Scientist: The target is the toxin component of a Flavobacterium toxin-antitoxin system. How does a helical minibinder cover a site that mixes greasy aromatic rings with charged, mostly basic side chains?

Target: MIIADENIPVPIIEKLRLANIETFSVFDNLRGISDKEIIEFAQNPPKIILTEDKDFGDLVFAYNQKKVSVILLRYHYLELEKIESILINFLQNHIVEEHSFIVITSKNIRIRKF

Starting binder: PPTPAELEQLDQDRFGLVLGITKFNILIDDLDDAAESGAPGSLDEMARTIADLERKVAANEARIAEIEARRAQ

Colleague: Its first helix lays hydrophobic residues against the target's Phe61, Phe101 and Phe114, and acids against Lys66, Arg74, Lys107 and Arg110. All structures here are modeled, so every effect on binding is a prediction.

Scientist: What do Asn25Glu and Ile26Met do in that first helix?

Colleague: Together they are predicted to strengthen binding. Asn25 only rested against the target's Arg110, whereas Glu25 adds salt bridges to Arg110 and Arg112. Met26 keeps isoleucine's contact with the target's Arg74, adds a backbone hydrogen bond there and reaches Leu72. Either swap could be responsible, and both enter the template, our best design so far.

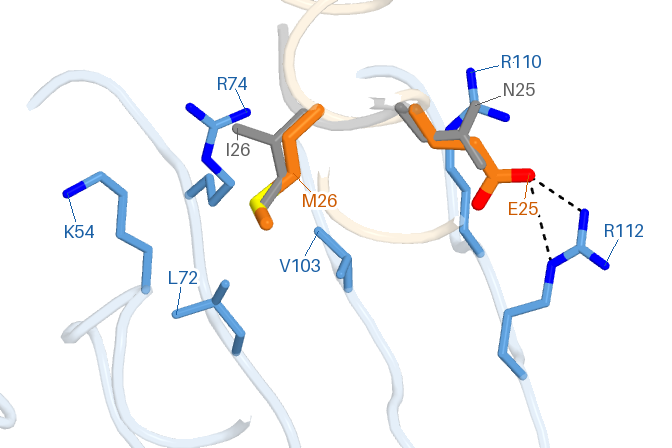
Asn25Glu and Ile26Met near Leu72, Arg74, Arg110 and Arg112, with old side chains gray, new ones orange and target residues blue. Here and below, any dashes link polar atoms that lie close in one sampled model; the text counts only contacts that most of the models share.

Scientist: And Phe15Met, earlier in the helix?

Colleague: Computed binding goes up, so Met15 stays. It retains the target's Phe61 and Phe114 but gives up phenylalanine's contacts with Val60 and His99. Perhaps a flexible chain settles between the rings more comfortably.

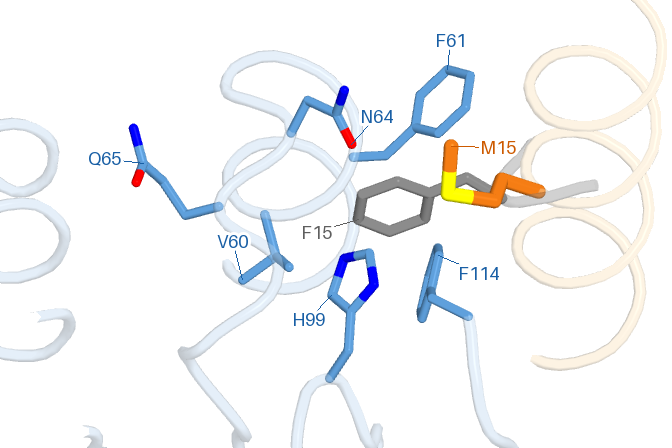
Phe15Met with the target's Val60, Phe61, His99 and Phe114.

Scientist: What about Thr22Ile with Asp44Ala?

Colleague: This variant is predicted to bind more tightly and becomes the template. Like threonine, Ile22 touches the target's Phe101 and Arg112, and it also reaches Phe114. Replacing a hydroxyl with hydrocarbon plausibly suits those rings. Position 44, in the second helix, has no steady target contact either way, but could still contribute.

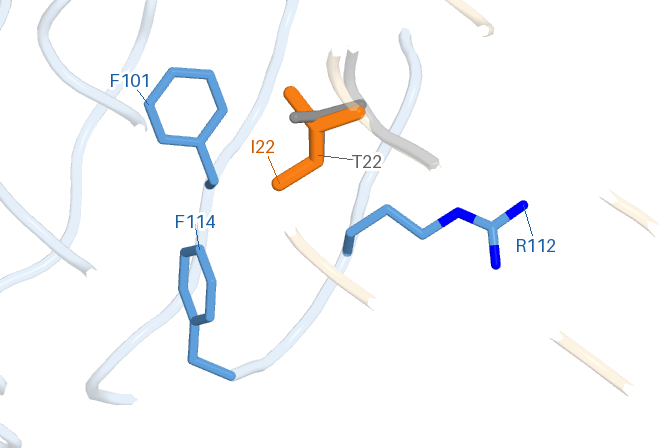
Thr22Ile with the target's Phe101, Arg112 and Phe114.

Scientist: Suppose we make Met26Arg.

Colleague: Predicted binding is much weaker. Arg26 still lies against the target's Lys54 and Arg74, but trades methionine's backbone hydrogen bond with Arg74 for a bond to the Lys54 backbone. A positive charge between two basic residues is the likely problem.

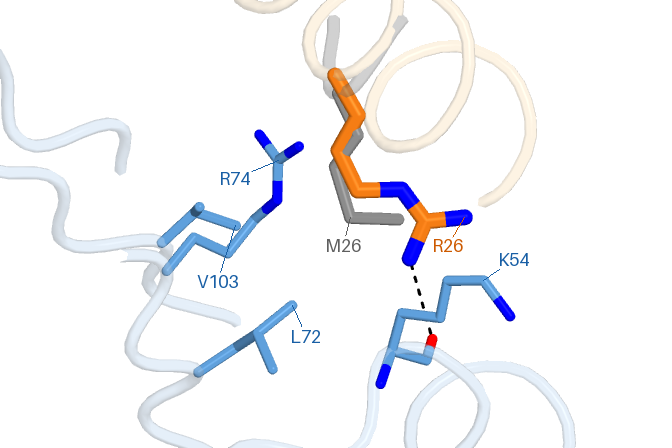
Met26Arg with the target's Lys54 and Arg74.

Scientist: How do Val18Ala and Asp29Glu fare?

Colleague: Computed binding drops sharply. Ala18 still touches the target's Phe114, with less hydrocarbon than valine. Glu29 keeps the Arg110 salt bridge and adds one to Arg74, but loses aspartate's hydrogen bond to Asn108. The binder's Met26 also loses its backbone bond to Arg74. An extra salt bridge evidently guarantees nothing.

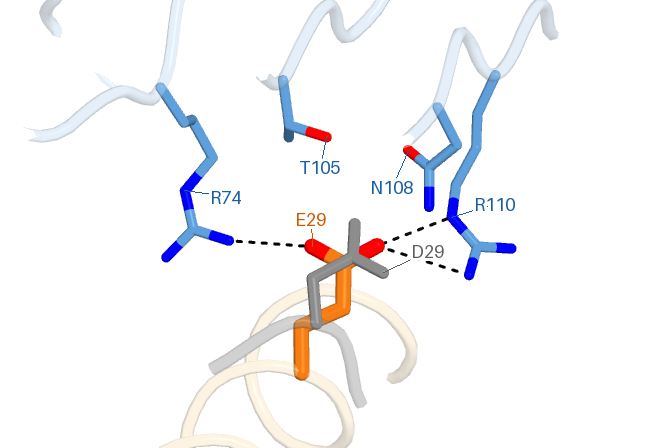
Asp29Glu with the target's Arg74, Asn108 and Arg110.

Scientist: What happens with Ile21Tyr and Glu25Ala?

Colleague: They are predicted to weaken binding greatly. The complex has no reliable arrangement, so new contacts cannot be described. Alanine cannot make Glu25's salt bridges, and tyrosine puts a bulky ring where Ile21 met the target's Arg112. Either might hurt.

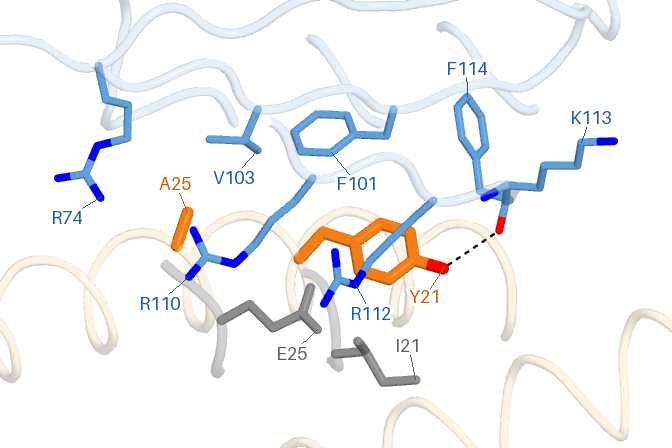
Ile21Tyr and Glu25Ala with the target's Arg110, Arg112 and Phe114.

Scientist: And Ile21His alone?

Colleague: Predicted binding is far weaker. His21 keeps isoleucine's contact with the target's Arg112 and even adds a hydrogen bond. However, the binder's Leu19 and Ile22 both lose Phe114, suggesting that the polar ring disturbs neighboring packing.

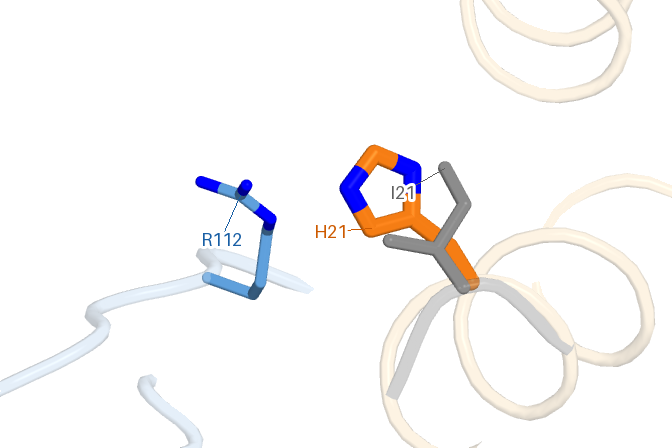
Ile21His with the target's Arg112.

Scientist: What comes of Val18Trp with Leu27Lys?

Colleague: Computed binding is essentially unchanged, and the template stands. Valine touched only the target's Phe114, while Trp18 spans Phe61, Arg112 and Phe114. But the binder's Leu19 and Ile22 lose Phe114, and Asp11 loses its salt bridge to the target's Lys66, so gains and losses may cancel. Neither residue at 27 steadily touches the target.

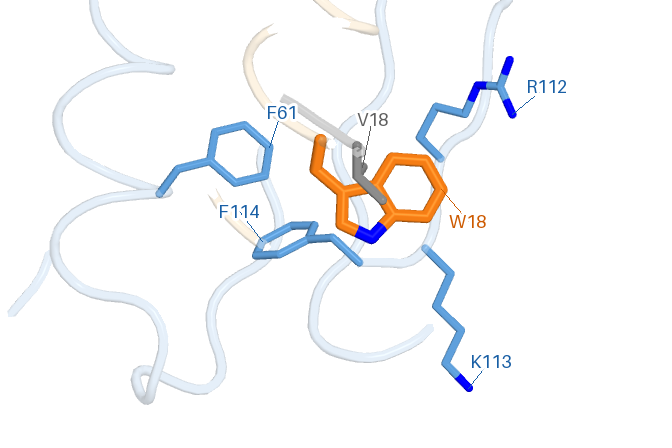
Val18Trp with the target's Phe61, Arg112 and Phe114.

Scientist: How about Leu19Ala and Glu25Phe?

Colleague: This variant is predicted to bind much more weakly, and it docks differently. Leu19 covered the target's Gly57, Asp58, Phe61 and Phe114, whereas alanine only grazes Asp58. Phe25 lies against Arg112 and Phe114 but cannot form glutamate's salt bridges. Two probable anchors disappear at once.

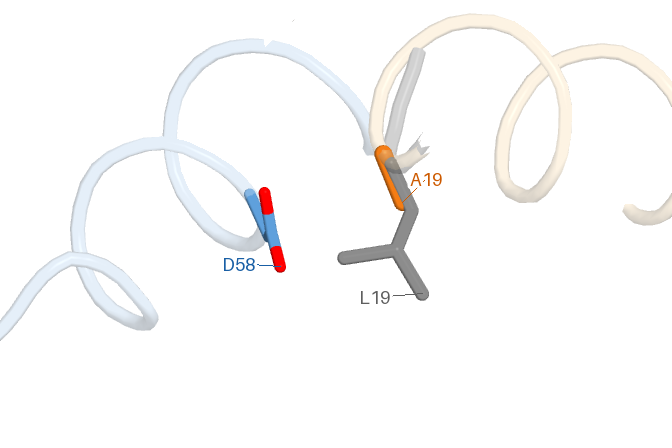
Leu19Ala near the target's Asp58, with the old binder superimposed on the new pose.

Scientist: What about Met15Arg together with Val18Arg?

Colleague: Computed binding goes down. Arg15 keeps only the target's Asn64, losing methionine's contacts with Phe61 and Phe114. Arg18 adds Phe61 and Lys113 to valine's Phe114 contact, but neither arginine finds an acidic partner. Positive charges probably sit poorly on an aromatic patch bordered by lysines.

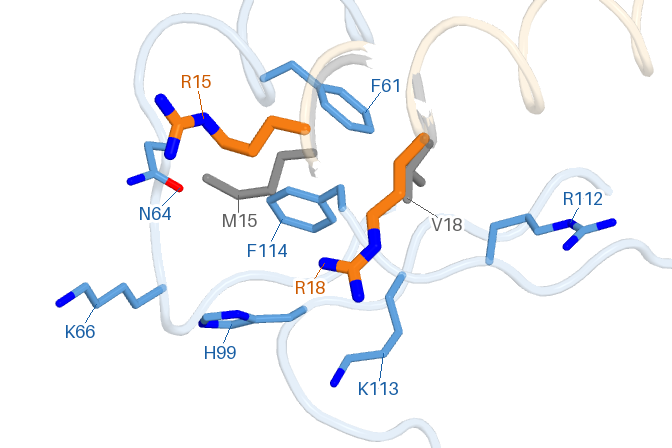
Met15Arg and Val18Arg with the target's Phe61, Asn64, Lys113 and Phe114.

Scientist: And Leu19Trp with Glu61Val?

Colleague: Predicted binding stays about level, so neither is kept. Trp19 holds most of leucine's contacts, exchanges the target's Phe114 for Phe101 and hydrogen-bonds to Asp58, although the binder's Lys23 loses its salt bridge there. In the second helix, Val61 gives up glutamate's salt bridge to the target's Arg112. One swap may offset the other.

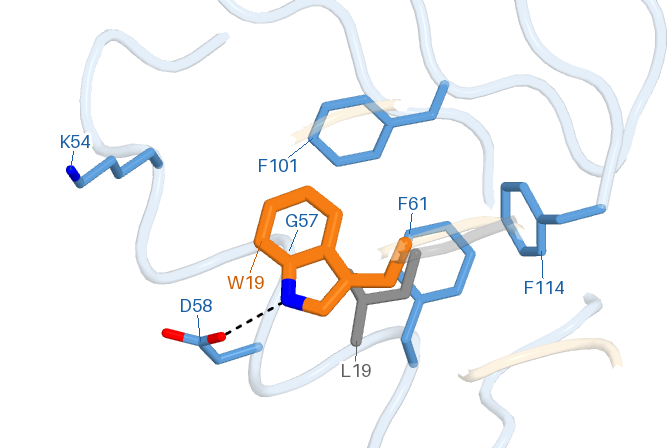
Leu19Trp with the target's Gly57, Asp58, Phe61 and Phe101.

Scientist: What if we make Met15Phe and Ile22Thr?

Colleague: Restoring these starting residues is predicted to weaken binding. Phe15 regains the target's Val60 and His99 but leaves Asn64, and Thr22 loses isoleucine's contact with Phe114. That agrees with the earlier preference for Met15 and suggests Ile22 is useful, without separating them.

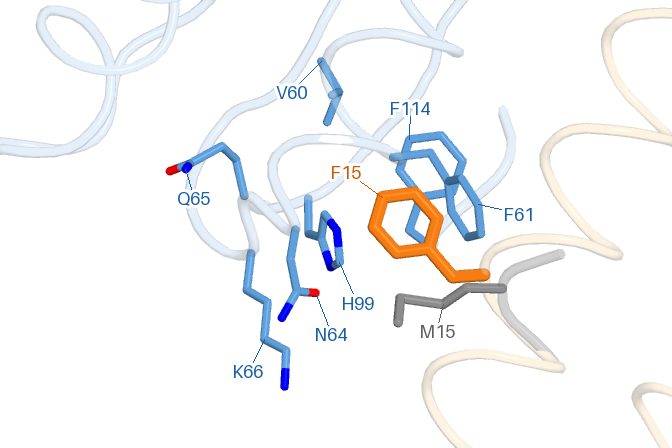
Met15Phe with the target's Val60, Phe61, Asn64, His99 and Phe114.

Scientist: How do Asp33Asn and Glu61Ile turn out?

Colleague: Computed binding falls steeply. The two acids paired with the target's Lys107 and Arg112, respectively, and their neutral replacements hardly reach those partners. The binder shifts, and its Met15 leaves the target's Phe61 and Phe114. Since position 61 lost its salt bridge in the Leu19Trp variant without a net cost, I suspect Asp33 matters more, though the accompanying swaps differ.

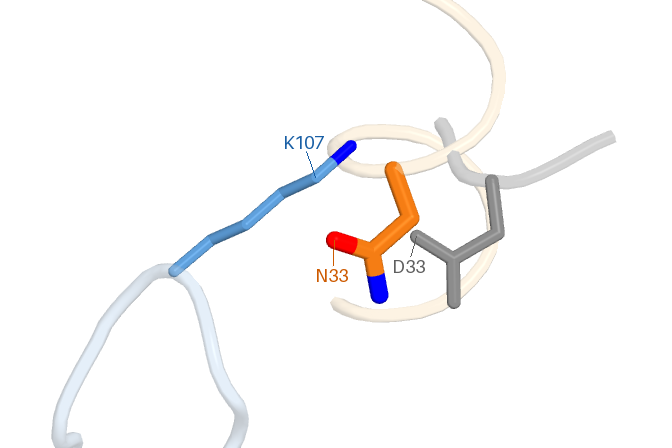
Asp33Asn with the target's Lys107.

Scientist: What about Gln12Asn with Asp29Glu?

Colleague: Predicted binding is again much weaker. Either amide at 12 just brushes the target's Phe61 and Asn64. Glu29 bridges to Arg74 and Arg110, this time keeping Asn108, yet the binder's Met26 again loses its backbone bond to Arg74. The longer acid may pull Arg74 out of place, though both Glu29 variants carry another swap.

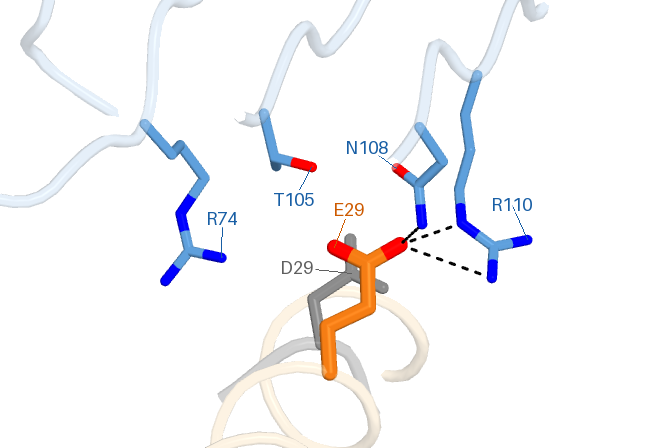
Asp29Glu with the target's Arg74, Thr105, Asn108 and Arg110.

Scientist: And Val18Trp with Phe24Gln and Arg71Ala?

Colleague: This combination is predicted to bind more tightly, and all three join the template. Trp18 again extends valine's contact with the target's Phe114 to Phe61 and Arg112, but now the binder's Asp11 keeps its salt bridge to the target's Lys66. Positions 24 and 71 have no steady target contact before or after. Trp18 brought no gain alongside Lys27, so the accompanying swaps seem to matter, for reasons the contacts leave unclear.

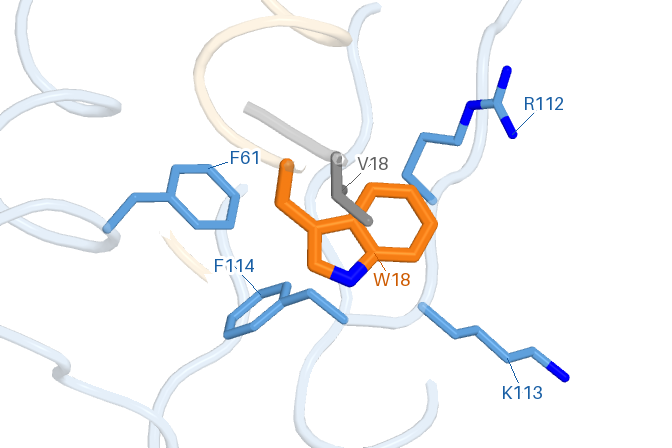
Val18Trp with the target's Phe61, Arg112, Lys113 and Phe114.

Scientist: What do Glu25Gln and Asp29Leu do?

Colleague: Computed binding goes down drastically, and no dependable binding arrangement emerges. Both acids paired with the target's Arg110, while Glu25 also held Arg112 and Asp29 hydrogen-bonded to Asn108. Neutral replacements presumably leave that basic patch unsatisfied.

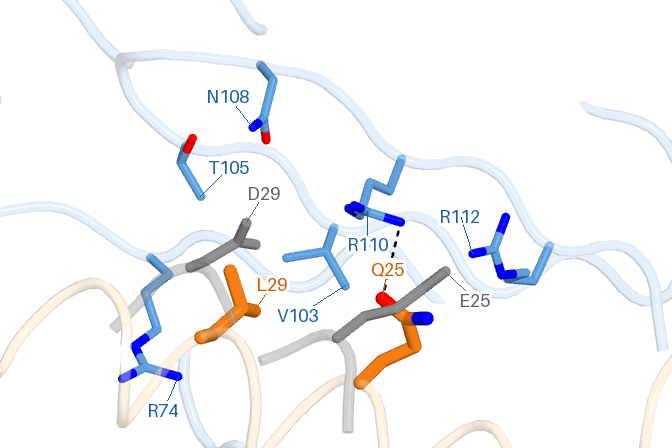
Glu25Gln and Asp29Leu with the target's Asn108, Arg110 and Arg112.

Scientist: Which design comes out best overall?

Colleague: The one carrying Phe15Met, Val18Trp, Thr22Ile, Phe24Gln, Asn25Glu, Ile26Met, Asp44Ala and Arg71Ala. Its predicted binding is far stronger than the starting binder's, and its interface is modeled with confidence.

Final binder: PPTPAELEQLDQDRMGLWLGIIKQEMLIDDLDDAAESGAPGSLAEMARTIADLERKVAANEARIAEIEARAAQ

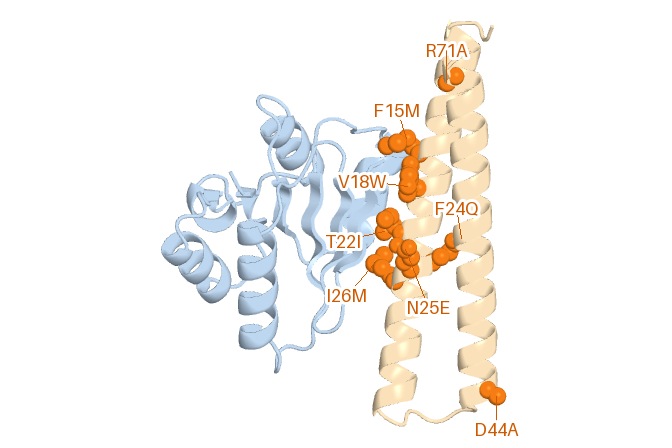
The whole final complex, with the target pale blue, the binder pale orange and side chains that differ from the start as orange spheres.

Scientist: So what does this target want from a binder?

Colleague: The predictions favor a helix with a hydrophobic stretch followed by an acidic one. The binder's Met15, Trp18, Leu19 and Ile22 cover the target's Phe61, Phe101 and Phe114, with flexibility apparently useful at 15 and room for bulk at 18 and 19. Nonpolar Ile21 and Met26 suit the target's Arg112 and Arg74, respectively. The binder's Glu25, Asp29, Asp30 and Asp33 pair with the target's Arg110, Arg112, Arg74 and Lys107.

The clearest things to avoid in the binder are arginine at 26 and histidine at 21. Combined swaps also argue against arginines at 15 and 18, alanine at 18 or 19, lengthening Asp29, and neutralizing the acids at 25, 29 or 33. The predictions favor a new contact mainly when the packing and charge pairs around it survive.